Nanobody design against a tail assembly chaperone

The surface covered by the starting nanobody was a largely hydrophobic patch on a tail assembly chaperone from Alphaproteobacteria. It was made of helices bearing phenylalanine, methionine and leucine side chains, together with an adjoining loop, and it included two aspartates available for hydrogen bonding.

Target sequence: MNFDDQLRRYFGTDDLATIAPTTLETGIDRMRVDFGMEKDKGRRFALWTLMFMFGAAPDLDVAFDNEADRNTARDFMDMMDKAAGA

Starting nanobody (VHH): QVQLVESGGGLVQAGGSLRLSCAASGFTFSNAEFNWFRRAPGKEREFVAAIRTMIGLTFYTDSVQGRFTISRDHAKNTVSLQMNSLRPEDTAVYYCAAKQLYRSNAPEYWGQGTRVTVSA

The two are predicted to dock like this:
């Protein structure tokens, strides 16, 4: 599932400019519920990255119970910081 | 450390425009929420506008919607507030506030404020 599909799933639109504050809050709440239930490692990480971009990701020690996954998440955070600053 | 420095305030006649800036230093700009608040004389501080820097989402209080535009410049680590069609009730000290979004315990930082006076 790509980023636009995730936006449509959680916010009903792939256009960030059309997300109202209440829609943002409701979509983030749904992300939190889905993250708590997701058992597939790949889908869990994908959802964490979406939550991170919306400023809603849990801290790494809460989100992941092993250091390898936490390190992968740290690498993603570093990559996104560089890309956003470009 | 972290510094937020507001600038661009001043005296302007009603109907005029001003552009406020908030320059951030010592702060990871890429995934943050920046807010503008204002405090009018004798009143409590109120929310004006917000931007989330990574994805560009913006929010405005109703009284400024359509007149004010918040924007970000990643290259300069700066958030700006373009204020058009100013009214005397927009007179206030305007504050920039910011917090990081990539962790739950990130502190909130505040600037010193910049004064905007709108004369009738």
């Amino acid at each position: 599932m790509n980023f636009d599909d995730q936006l449509r799933r959680y916010f009903g639109t792939d256009d960030l400019a059309t997300i109202a504050p209440t829609t943002l809050e409701t979509g983030i709440d749904r992300m939190r519920v889905d993250f708590g239930m997701e058992k597939d490692k790949g889908r869990r990480f994908a959802l964490w990255t979406l939550m991170f971009m919306f400023g809603a990701a849990p801290d790494l020690d809460v989100a992941f119970d092993n250091e390898a996954d936490r390190n992968t998440a740290r690498d993603f955070m570093d990559m996104m910081d560089k890309a956003a600053g470009a | 450390q972290v510094q937020l420095v507001e600038s661009g305030g001043g005296l302007v006649q009603a109907g005029g425009s001003l552009r406020l800036s908030c320059a951030a230093s010592g702060f990871t700009f890429s995934n943050a929420e920046f807010n503008w608040f204002r405090r009018a004389p004798g009143k409590e501080r109120e929310f004006v506008a917000a931007i989330r820097t990574m994805i560009g989402l913006t929010f405005y209080t109703d009284s400024v919607q359509g007149r004010f535009t918040i924007s970000r410049d990643h290259a300069k680590n700066t958030v700006s507030l373009q204020m058009n069609s100013l009214r005397p009730e927009d007179t206030a000290v305007y504050y920039c506030a910011a917090k990081q979004l990539y962790r739950s315990n990130a502190p909130e930082y505040w600037g010193q404020g910049t004064r905007v006076t709108v004369s009738a």

All structures and binding outcomes described here came from computer prediction, and none was measured. Residues are numbered sequentially along each chain, without an antibody numbering scheme. In each round, one or more swaps were made to the best design so far, called the template.

1. Predicted binding by the S104D variant resembled that of the template. In the binder's CDR3, Ser104 had made hydrogen bonds to target Asp59, one of them through the backbone. The new aspartate kept no steady contact, perhaps because the two acids repelled each other, and binder Tyr102 lost its packing against target Phe52 and Met77. The contacts did not explain why these losses cost so little. The template stayed as it was.

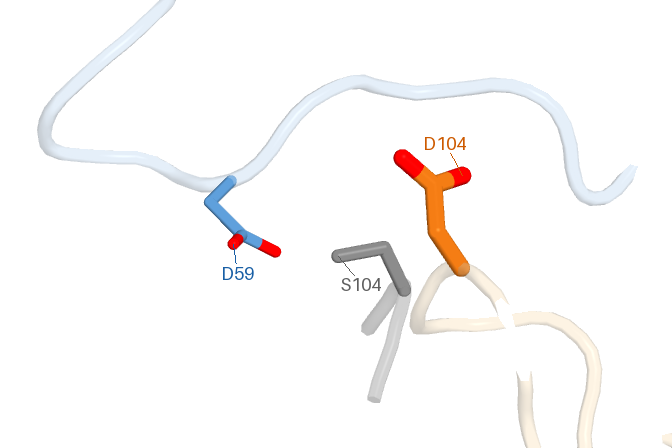
The S104D swap beside target Asp59, with the old side chain in gray, the new one in orange and the target in blue. Here and below, any dashes link polar atoms that lie close in one sampled model; some don't hold up in repeat predictions, and the text doesn't count them.

2. Against the target, the I55V variant was predicted to perform on par with the template. Ile55 in the binder's CDR2 had rested on target Met53 and Phe54, and valine reached both as well. Valine keeps the branched, nonpolar shape with one carbon fewer, which was apparently enough here. The swap was not adopted.

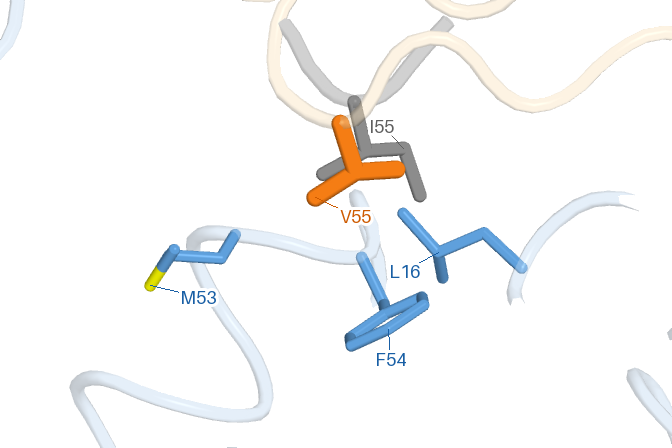
The I55V swap with target Leu16, Met53 and Phe54.

3. What R52Y produced was weaker predicted binding. Arg52 in the binder's CDR2 had formed a hydrogen bond to the backbone of target Phe54, a bond that the stiffer tyrosine may have been unable to reproduce. The variant could not be placed on the target with confidence, so its contacts were unknown.

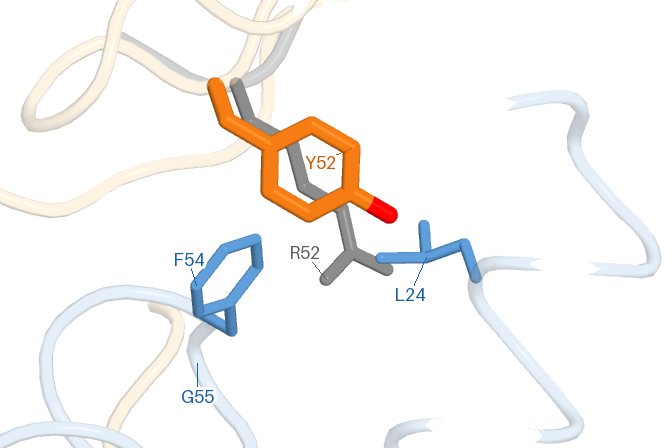
The R52Y swap with target Leu24, Phe54 and Gly55.

4. Modelled binding by the variant carrying I55M, L57V and R103N trailed that of the template. In the binder's CDR2, Ile55 had lain against target Met53 and Phe54, and Leu57 against target Leu24, while Arg103 in CDR3 had only grazed target Asp59. No reliable complex emerged. Reshaping two nearby hydrophobic side chains may have spoiled their fit, but no single swap could be blamed.

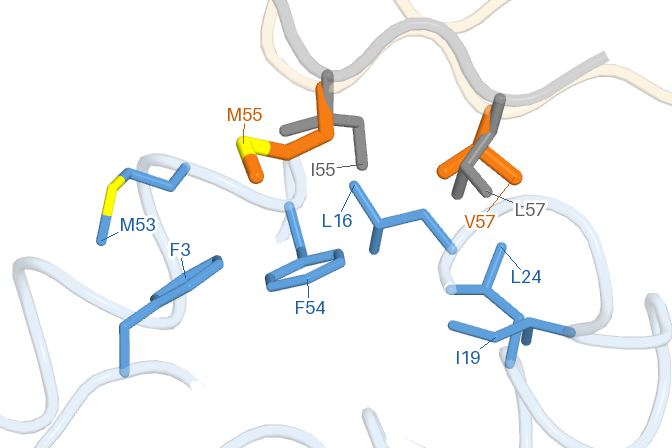
The I55M and L57V swaps with target Phe3, Leu16, Ile19, Leu24, Met53 and Phe54.

5. The variant combining T28V, I55S and S104L performed worse than the template in the prediction. Binder Thr28, in CDR1, had touched target Asp81, binder Ile55 had covered target Met53 and Phe54, and binder Ser104 had bonded to target Asp59. The variant's position on the target was uncertain. The swaps put nonpolar groups where there had been acidic partners and a small polar group where there had been greasy ones, and any of these mismatches could have mattered.

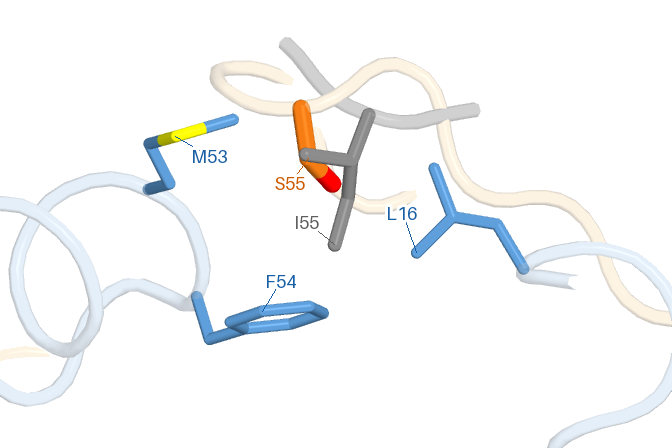
The I55S swap with target Leu16, Met53 and Phe54.

6. L57F led to weaker computed binding. Leu57 in the binder's CDR2 had packed against target Leu24, and no dependable arrangement was found with phenylalanine in its place. Both side chains are hydrophobic, so the result suggested that size or shape mattered too, with a broad, flat ring fitting less well than leucine.

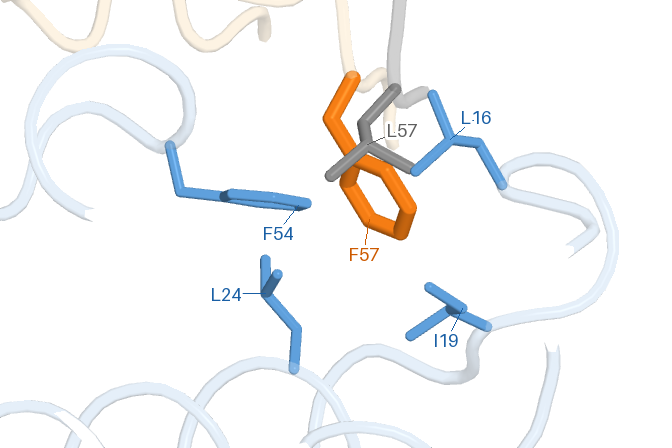
The L57F swap with target Leu16, Ile19, Leu24 and Phe54.

7. Predicted binding by the R52Q variant fell behind that of the template. Glutamine can donate a hydrogen bond, as binder Arg52 had done to the backbone of target Phe54, but it is shorter and uncharged. It may have fallen short of that backbone, although the modelled complex was too uncertain to show this.

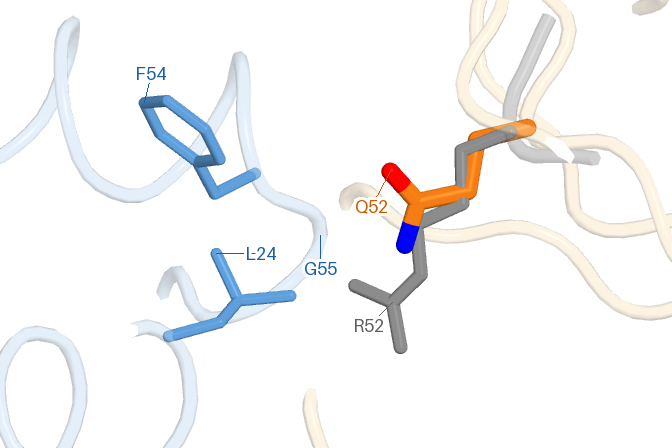
The R52Q swap with target Leu24, Phe54 and Gly55.

8. Against the target, the L57H variant was predicted to do worse than the template. The swap replaced the binder leucine that had met target Leu24 with a polar ring, and the new contacts could not be established. Taken with round 6, this pointed to a preference for an aliphatic side chain over a ring at this position.

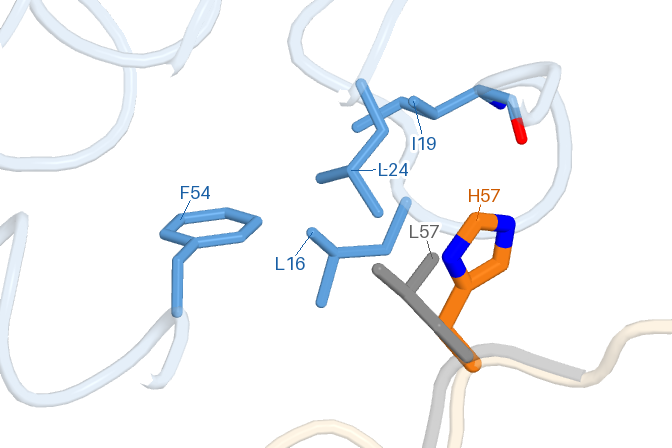
The L57H variant laid onto the template's pose, with target Leu16, Ile19, Leu24 and Phe54.

9. What M54R produced was weaker modelled binding. Met54 in the binder's CDR2 had nestled among target Phe52, Met53 and Met80, a setting well suited to a flexible, nonpolar chain. The arginine variant had no trustworthy placement. The cost of burying a charge among those residues was a likely reason for the decline.

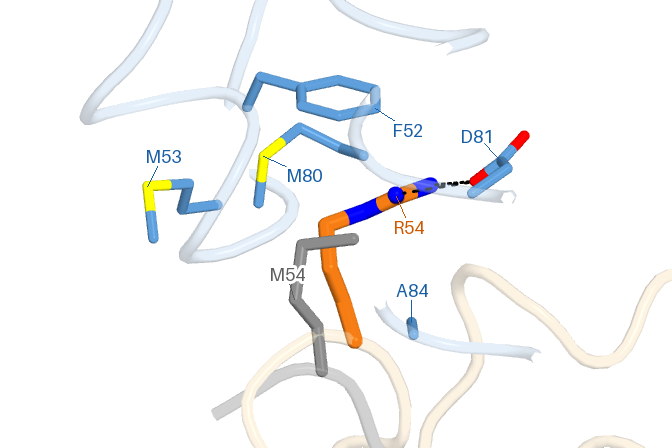
The M54R swap with target Phe52, Met53, Met80, Asp81 and Ala84.

10. Computed binding by the variant with S30L, Y102W and S104E lagged behind that of the template. Binder Ser30, in CDR1, had hydrogen-bonded to target Asp81. In the binder's CDR3, Tyr102 had leaned on target Phe52 and Met77, and Ser104 had bonded to target Asp59. The variant settled into no clear pose. The lost hydroxyl at position 30, the larger ring at 102 and the added acid at 104 were all plausible causes, and the starting design remained the template.

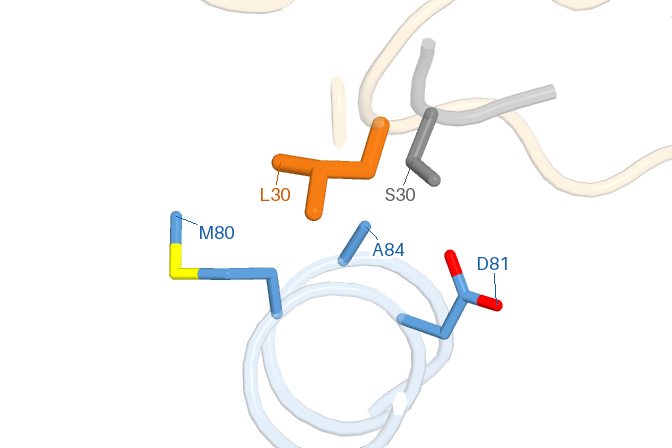
The S30L swap with target Met80, Asp81 and Ala84.

11. Against the target, the Q100E variant was predicted to perform better than the template. Position 100 lay in the binder's CDR3, and neither glutamine nor glutamate made lasting contact with the target. The swap added a negative charge with little change in shape, and the contacts offered no explanation for the gain. This variant became the template.

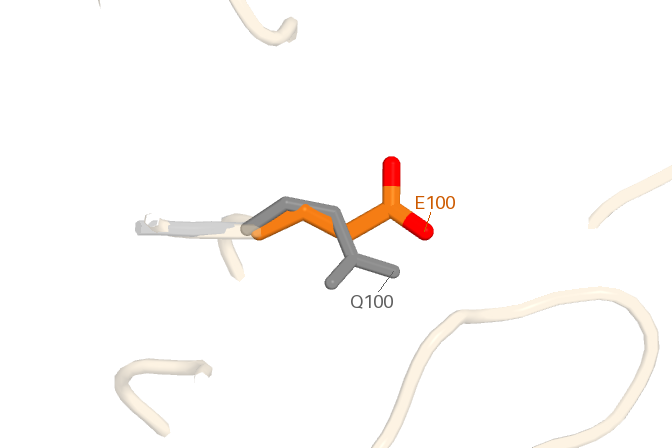
The Q100E swap, with no target residue near enough to be drawn.

12. R52Y, now made on the template carrying Glu100, produced weaker predicted binding. As in round 3, it removed the binder arginine that had bonded to the backbone of target Phe54, and the resulting complex was too uncertain to interpret. Glu100 alone evidently did not make tyrosine acceptable here, and the template kept its arginine.

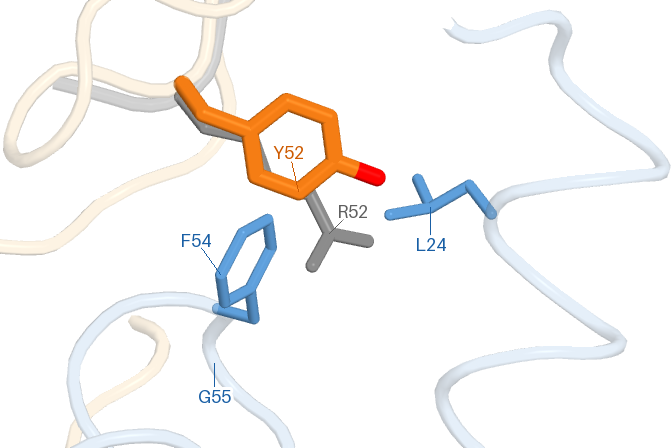
The R52Y swap near target Leu24, Phe54 and Gly55.

13. Predicted binding by the variant combining R52Y, R103P and S104D far surpassed that of the template. Binder Tyr52 packed against target Phe54, replacing the arginine's hydrogen bond. In the binder's CDR3, Pro103 gave up a marginal contact with target Asp59, while Asp104 lost the serine's bonds to that residue and only brushed target Ala57. Meanwhile binder Tyr102, itself unchanged, gained packing against target Trp48 and Ala57 and a hydrogen bond to target Asp59.

Proline restricts the backbone and may have helped set CDR3 in a shape that seated Tyr102 more fully. It was never tried alone, however. R52Y alone had hurt and S104D alone had made little difference, so the credit went to the combination. All three swaps entered the template.

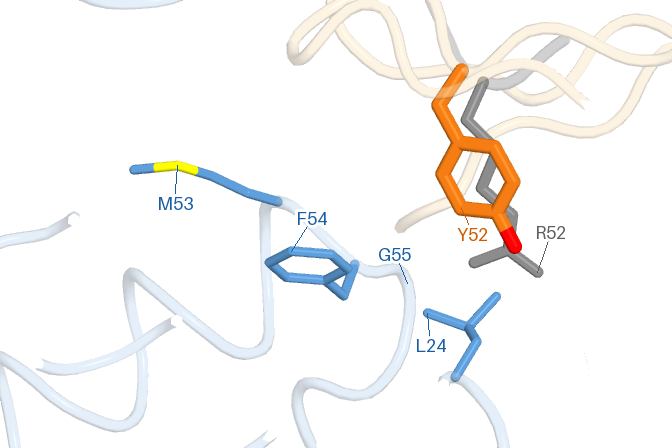
The R52Y swap with target Leu24, Met53, Phe54 and Gly55.

14. The variant carrying M54G, F59R and L101I performed far worse than the template in the prediction. In the binder's CDR2, Met54 had contacted target Phe52, Met53 and Met80, and Phe59 had covered target Pro21 and Leu24. Binder Leu101, in CDR3, had lain over target Gly55. No convincing pose remained. Removing one hydrophobic side chain, charging another and moving the branch point of a third probably disrupted the packing, though their separate effects were unknown. None was kept.

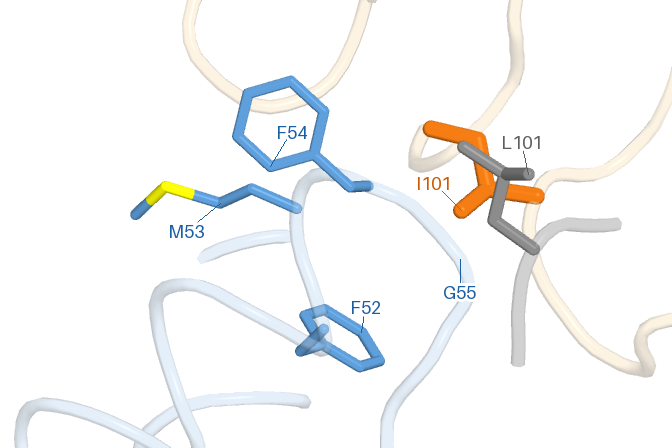
The L101I swap with target Phe52, Met53, Phe54 and Gly55.

15. What Y102H produced was far weaker computed binding. Tyr102 in the binder's CDR3 had packed against target Trp48, Phe52, Ala57, Asp59 and Met77, with hydrogen bonds to Asp59 and the backbone of target Leu60. Of these partners, histidine retained only Phe52 and Ala57, probably because its smaller ring could not span the site. Elsewhere, binder Tyr52 came away from target Phe54. Binder Asp104 met target Asp59, gaining a backbone hydrogen bond but bringing two negative charges together. The template kept Tyr102.

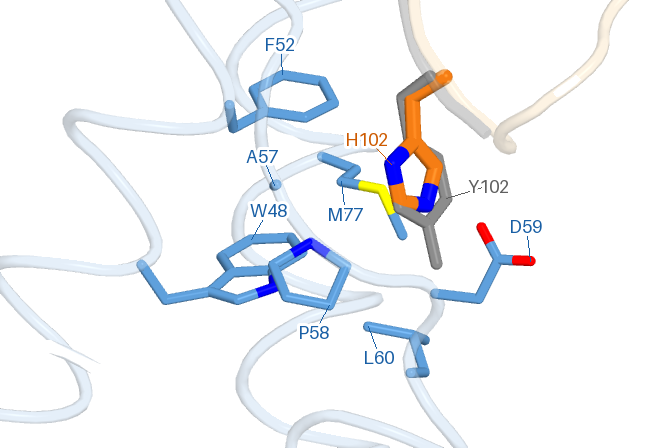
The Y102H swap with target Trp48, Phe52, Ala57, Pro58, Asp59, Leu60 and Met77.

16. Modelled binding by the I55V variant surpassed that of the template. Binder Val55 touched target Met53 and Phe54 just as isoleucine had, but its CDR2 neighbours gained contacts: Leu57 reached target Phe54, and Phe59 reached target Ala20. The smaller side chain may have let the loop settle closer. Since the same swap had been neutral in round 2, its benefit seemed to depend on the changes adopted in between. It was carried forward.

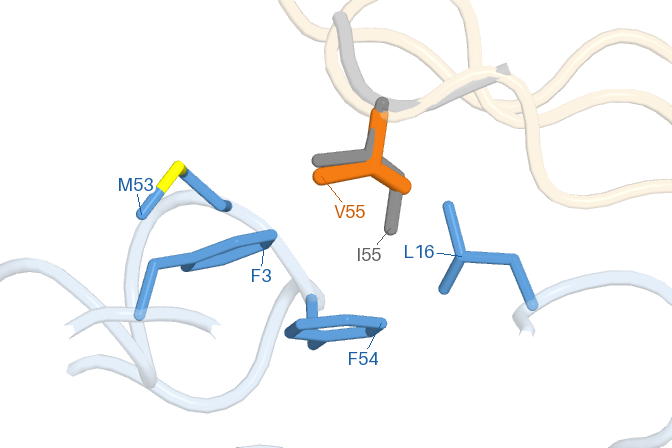
The I55V swap with target Phe3, Leu16, Met53 and Phe54.

The best design overall was the one from round 16, which carried R52Y, I55V, Q100E, R103P and S104D. It was predicted to bind far better than the starting nanobody, and its interface was modelled with confidence.

Final nanobody: QVQLVESGGGLVQAGGSLRLSCAASGFTFSNAEFNWFRRAPGKEREFVAAIYTMVGLTFYTDSVQGRFTISRDHAKNTVSLQMNSLRPEDTAVYYCAAKELYPDNAPEYWGQGTRVTVSA

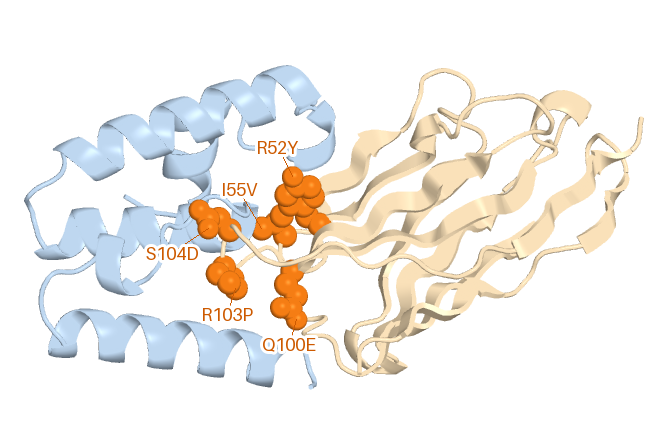
The whole final complex, with the target in pale blue, the binder in pale orange and the side chains that differ from the start as orange spheres.

Against this target, the predictions favored a hydrophobic CDR2 with closely fitted side chains. Binder Met54 sat against target Phe52, Met53 and Met80, and a small branched residue at binder position 55 met target Met53 and Phe54. Binder Leu57 lay against target Leu16, Leu24 and Phe54, and binder Phe59 covered target Ala20, Pro21 and Leu24. The binder's CDR1 supplied polar contacts, from Ser30 to target Asp81 and from Asn31 to the backbone of target Phe52, though neither was tested alone.

In the binder's CDR3, the predictions favored tyrosine at position 102, long enough to pack among target Trp48, Phe52 and Met77 and to bond to the backbone of target Leu60. They also favored binder Glu100, despite its lack of steady contact, and binder Tyr52, Pro103 and Asp104 as a set. On the binder, they argued against a positive charge at 54, rings at 57, histidine at 102, replacing Arg52 on its own, and combinations that stripped hydrophobic side chains from CDR2.